# Side-chain replacements in a minibinder against an MmcQ/YjbR family protein

The target is an MmcQ/YjbR family DNA-binding protein from Actinomycetes.

Target sequence: MARSRPARLRDIDEAAAALPEVTRDPPSGGRPSFAVRGRTFAFARGPRKDAFDPETGEPYDDVLAFTCTAEDKESMVSDPDSPWFTTPHWNGYNAVLLLERDLGRLTAEEIREVVTDAWLTKAPKRLAKELLDGP

Starting binder: MEEKKLLAVKEDEDDVFYYFKTEDYYYILVGNKDDPNDKTVQTRDLNGDLLGVIPLTLEEYEEILKQLQ

In silico complex, binder last:
Amino acid sequence: MARSRPARLRDIDEAAAALPEVTRDPPSGGRPSFAVRGRTFAFARGPRKDAFDPETGEPYDDVLAFTCTAEDKESMVSDPDSPWFTTPHWNGYNAVLLLERDLGRLTAEEIREVVTDAWLTKAPKRLAKELLDGP
Amino acid sequence: MEEKKLLAVKEDEDDVFYYFKTEDYYYILVGNKDDPNDKTVQTRDLNGDLLGVIPLTLEEYEEILKQLQ
């Protein structure tokens, strides 16, 4: 498998499934959200006014959200060449947004890291320590 | 706004979970104990299937808590 290839939606599914105690809503198919012990760390969303194209005013219909640290959010959304963004509604929450149409601008390895980091921000401390310390 | 009926409160080291319902939906309100900005609400249909997850400001979170009292 080419680790540097463009990311696909299935890379998000596979990365989440590899992490401890992840649940998927819905369990299969559809546009998923992922949680660890009830704490959602990755969200697929339909169109809402809180995430829209500022040039046209149209709501995006393919938003993905991933929780992150405040430091990572600042770094990721401030890079003008980055596909990561935020909106006024999301500015107060530690998550970054990505349009599914832009997923291919990231590598499969990059999205796997984003999914793992999102999980780390939401996992109970004991569970996160187990992952970081290894088996 | 419909009356909210608290069903359960669960808590662990990091978070408090408020399970409540209205006439048409179930909700799970999740609040981190240490981070005032880490608040979300899950909306689920009456079969329990997830309809959405919405981040909340602290003010929105606290307003929901008042309605659950």

All structures and binding changes described here are computed predictions, not laboratory measurements.

## Trial 1: P55K

Binder Pro55 rests against target Trp90 and Tyr93. Lysine ranks worse, so the starting design remains the running best. The variant has no reliable pose, but a flexible, charged side chain probably suits these aromatic rings less than proline does.

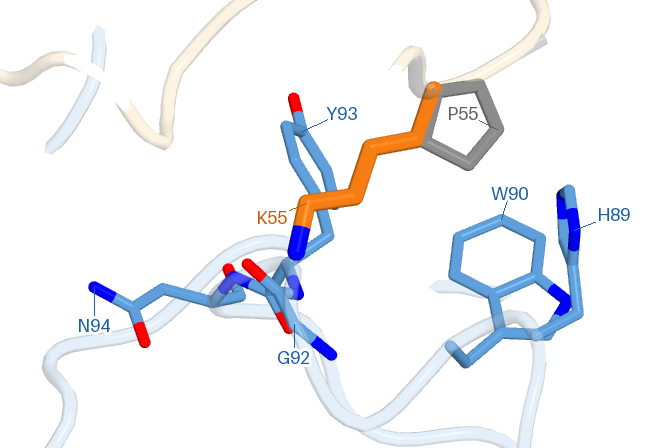
P55K overlaid on the earlier pose, with the old side chain gray, the new one orange and target residues, including Trp90 and Tyr93, blue. Dashes in these pictures mark polar contacts in a single prediction; the description keeps to bonds found in a majority of the models.

## Trial 2: D15N + N37T

Binder Asp15 forms a salt bridge with target Arg39, while Asn37 grazes target Gly92 and Tyr93. The pair is expected to hurt and is dropped. Placement is uncertain, though losing the charge beside Arg39 is a plausible cause.

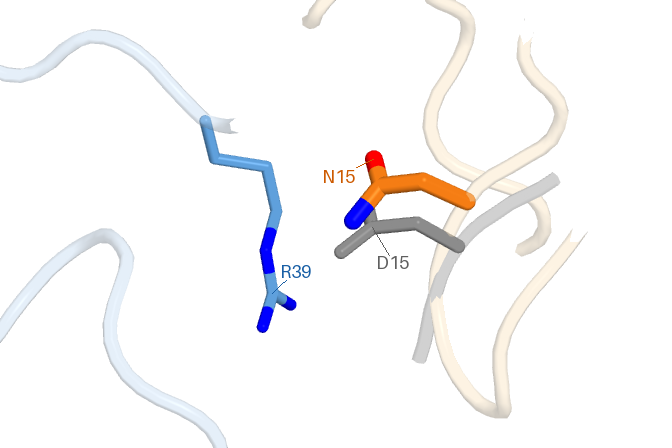
D15N beside target Arg39.

## Trial 3: T40V

Binder Thr40 lies against target Tyr93. Valine ranks better and joins the running best. It keeps the contact, and exchanging a hydroxyl for a methyl likely gives the ring a more suitable nonpolar partner.

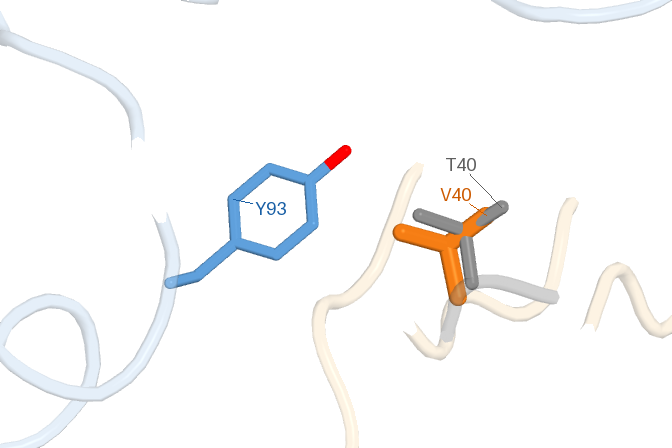
T40V beside target Tyr93.

## Trial 4: V30I + N37T + I54D

Binder Val30 and Asn37 only brush the target, whereas Ile54 leans on target Arg48. The combination ranks far better and is carried forward.

Ile30 reaches target Arg39, Thr37 stays peripheral, and Asp54 makes salt bridges with target Arg45 and Arg48 and a hydrogen bond to His89. An acid facing this basic patch is the likeliest explanation, although no replacement is tested alone.

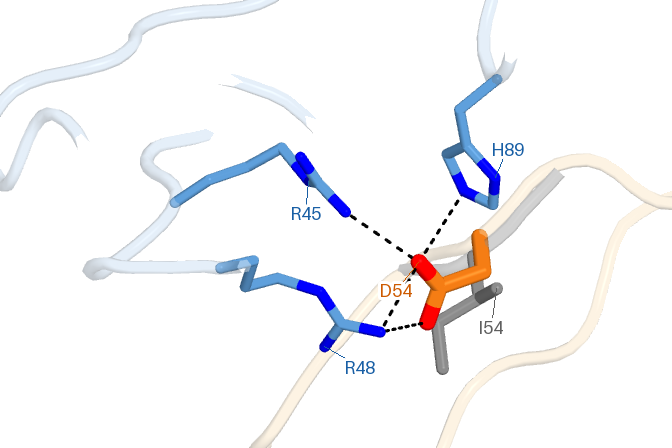
I54D with target Arg45, Arg48 and His89.

## Trial 5: D15N + F17M + P55E

Binder Asp15 and Phe17 both touch target Arg39, and Pro55 now sits on target His89, Trp90 and Tyr93. This set ranks far worse and is discarded. No dependable pose emerges, perhaps because both contact patches are disturbed at once.

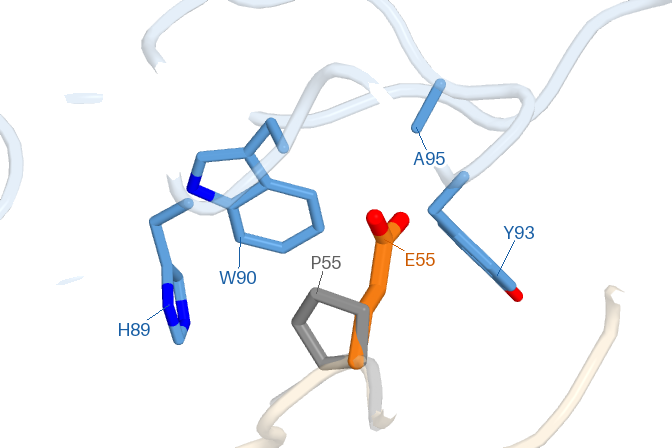
P55E overlaid on the earlier pose, near target His89, Trp90 and Tyr93.

## Trial 6: T37N + R44F + D54K

Binder Thr37 makes little contact, Arg44 pairs with target Asp25, and Asp54 pairs with target Arg45 and Arg48. The replacements are expected to hurt greatly and are not kept. The binder cannot be placed confidently; removing salt bridges and putting lysine beside arginines may both contribute.

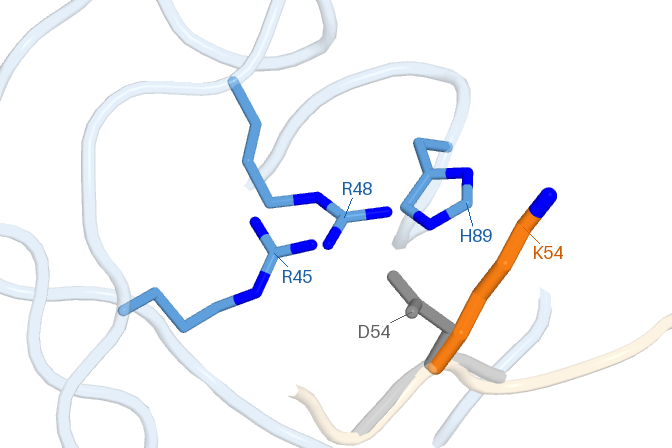
D54K overlaid on the earlier pose, near target Arg45, Arg48 and His89.

## Trial 7: D15T + P55A

Binder Asp15 pairs with target Arg39, and Pro55 covers the target's aromatic patch. The variant ranks far worse, leaving the running best unchanged.

Thr15 hydrogen-bonds to Arg39, Ala55 loses target His89, and binder Gln42 loses its hydrogen bond to the backbone of target Gly38. A new salt bridge from binder Asp14 to Arg39 apparently fails to compensate.

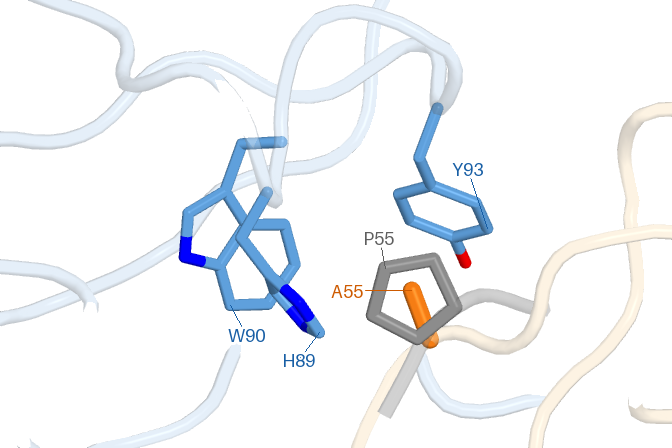
P55A with target His89, Trp90 and Tyr93.

## Trial 8: D15S + D54R + P55Y

Binder Asp15 and Asp54 pair with target arginines, while Pro55 meets the aromatic patch. Replacing them together is expected to hurt greatly, and none is retained.

The pose shifts: Ser15 hydrogen-bonds to target Arg39, Arg54 merely skims target Tyr93, and Tyr55 contacts target Tyr93 and Asn94. Charge reversal and added bulk may drive the move, which also separates binder Asp38 from target Lys122.

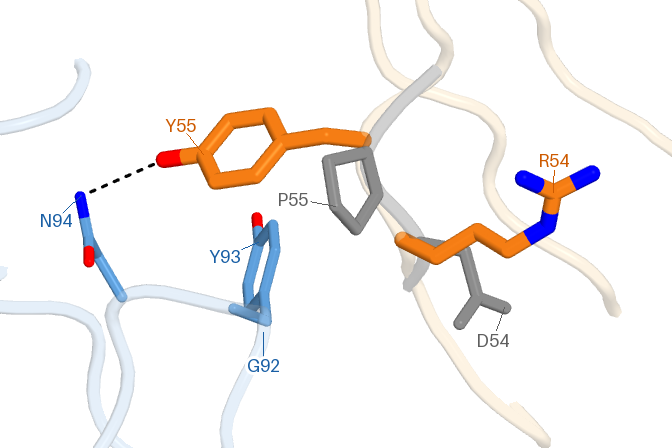
D54R + P55Y near target Gly92, Tyr93 and Asn94, with the old binder overlaid on the new pose.

## Trial 9: I30W + K39R

Binder Ile30 touches target Arg39, and binder Lys39 scarcely reaches target Tyr93. The pair ranks far worse and is set aside.

Trp30 contacts target Arg39 and Thr40, while the new arginine remains peripheral. Binder Gln42 switches its hydrogen bond from target Gly38 to Thr40. Crowding is possible, but the contacts do not clearly explain the drop.

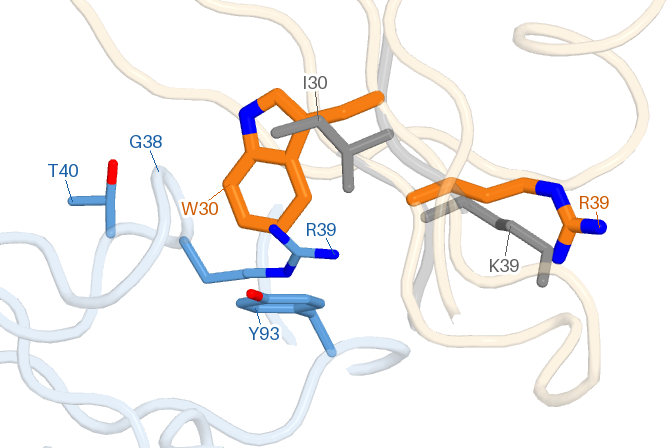
I30W + K39R with target Gly38, Arg39, Thr40 and Tyr93.

## Trial 10: D38N

Binder Asp38 forms salt bridges with target Arg39 and Lys122. Asparagine is expected to hurt, so aspartate stays. Asn38 offers only a hydrogen bond to Lys122; because the side chains are similar in size, the lost charge is probably responsible.

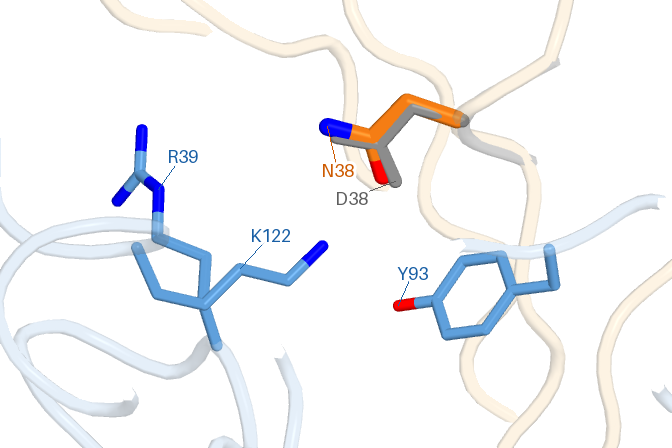
D38N with target Arg39, Tyr93 and Lys122.

## Trial 11: F17Y + L50F

Binder Phe17 lies over target Gly38 and Arg39, and Leu50 against target Asp25. This pair ranks better and enters the running best.

Tyr17 keeps the Arg39 contact, while Phe50 settles on target Ser33 and Phe43. Binder Asp54 now presses on target His89, but loses Arg45 and approaches the like-charged target Asp50. Binder Gln42 also loses its bond to Gly38. The new aromatic contact may outweigh these costs, though neither replacement is isolated.

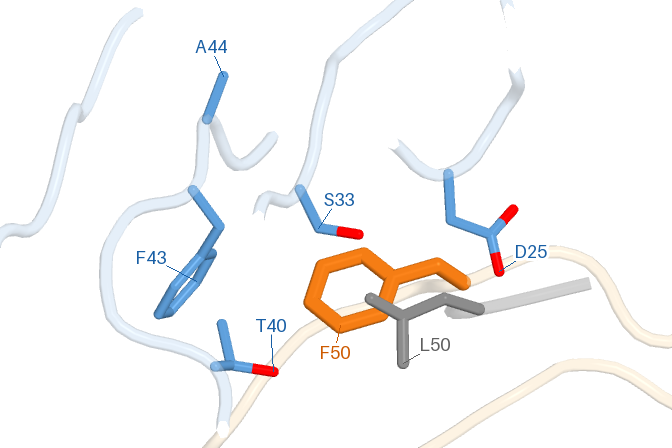
L50F with target Asp25, Ser33 and Phe43.

## Trial 12: D15E

Binder Asp15 lies against target Arg39 in a salt bridge. Glutamate ranks far worse and is not adopted.

Glu15 keeps the bridge, and binder Asp12 and Asp14 also pair with Arg39, but binder Tyr17, Ile30 and Asp38 lose their contacts with it. The longer side chain seems to disrupt the fit around this arginine, suggesting that charge alone is insufficient.

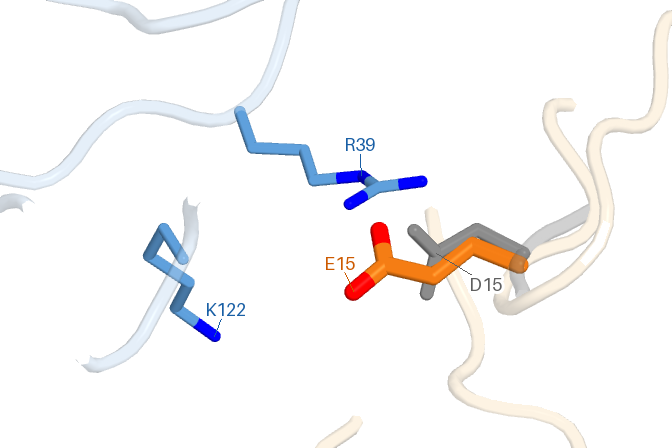
D15E with target Arg39 and Lys122.

## Trial 13: I30F + D38M + V40Y

Binder Ile30 touches target Arg39, Asp38 bridges target Arg39 and Lys122, and Val40 meets target Tyr93. The set is expected to hurt greatly and is dropped. Without a trustworthy pose, lost charge and excess bulk remain tentative explanations.

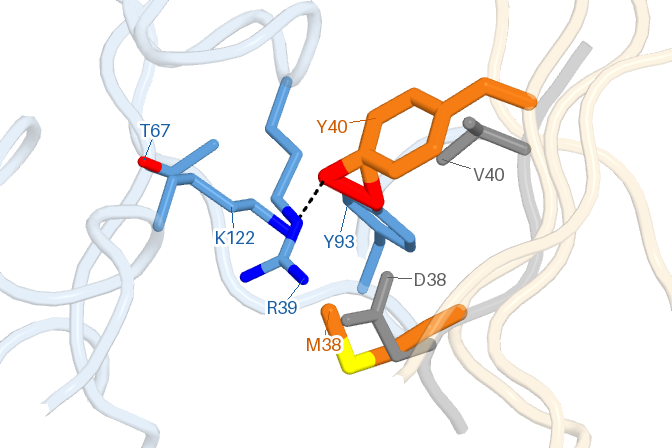
D38M + V40Y with target Arg39, Tyr93 and Lys122.

## Trial 14: Y17F + I30L + F50E

Binder Tyr17 and Ile30 contact target Arg39, while Phe50 rests on target Ser33 and Phe43. The variant ranks far worse, and the running best stands.

Phe17 and Leu30 still touch Arg39, but binder Asp38 no longer pairs with it. Glu50 hydrogen-bonds to Ser33, gives up Phe43 and lies near target Asp25, where repulsion likely adds to the penalty.

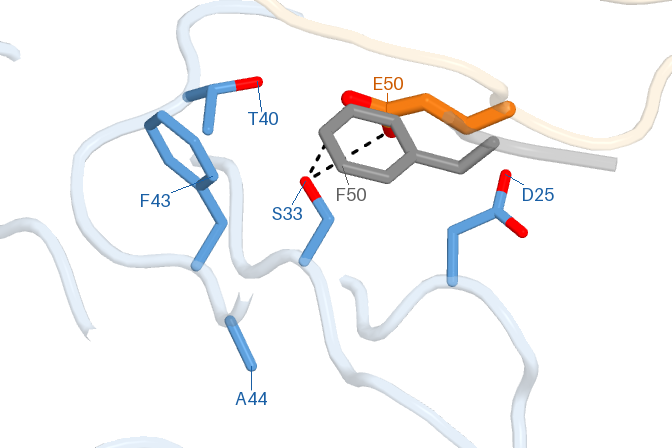
F50E with target Asp25, Ser33 and Phe43.

## Trial 15: V40A + F50L + G52N

Binder Val40 touches target Tyr93, and Phe50 contacts target Ser33 and Phe43, the latter just within reach of binder Gly52. Together the replacements rank far worse and are discarded. The pose is unreliable; smaller side chains at 40 and 50 may reduce packing, and Asn52 may lack room.

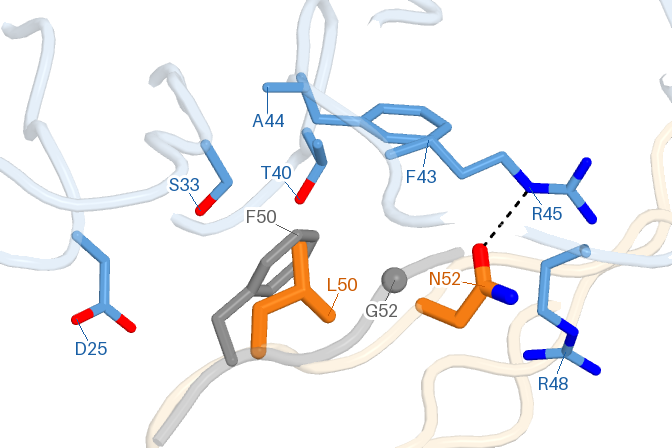
F50L + G52N with target Ser33, Phe43 and their neighbors.

## Trial 16: P55K

In the running best, binder Pro55 contacts target His89, Trp90 and Tyr93. Lysine is expected to hurt greatly, so proline stays. As in trial 1, no convincing pose results, suggesting that the intervening gains cannot substitute for proline here.

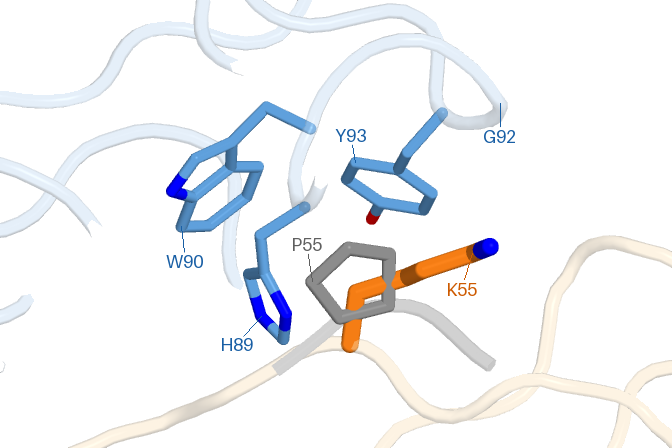
P55K with target His89, Trp90, Gly92 and Tyr93.

## The overall best design

The trial 11 design is the overall best, carrying F17Y + V30I + N37T + T40V + L50F + I54D. It ranks far better than the start, and its interface is predicted with confidence.

Final binder: MEEKKLLAVKEDEDDVYYYFKTEDYYYILIGNKDDPTDKVVQTRDLNGDFLGVDPLTLEEYEEILKQLQ

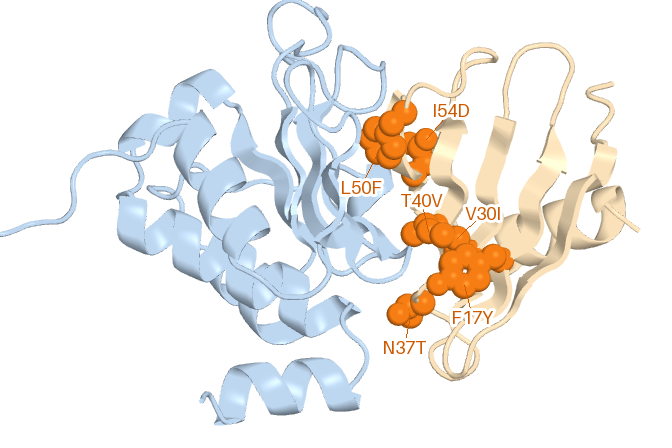
The final complex, with the target pale blue, the binder pale orange and side chains that differ from the start as orange spheres.

## What this target wants from a binder

The predictions favor aspartates facing the target's basic residues: binder position 15 against Arg39, 38 against Arg39 and Lys122, and 54 against Arg48, with a hydrogen bond to target His89. Binder Arg44 supplies the opposite charge for target Asp25.

They also favor compact nonpolar side chains on the target's aromatic patch, namely binder Val40 on Tyr93 and Pro55 on His89, Trp90 and Tyr93. Binder Phe50 against target Phe43, and binder Tyr17 and Ile30 against target Arg39, are supported only by combined replacements, as are Arg44 and Asp54. Binder Val53 contacts target Thr40 and Phe43 but is untested.

The predictions argue most directly against lengthening binder Asp15, neutralizing Asp38 or placing lysine at 55. Combined replacements also caution against a neutral residue at 15, positive charge at 54, an acid at 50, and large aromatic rings at 30 or 40.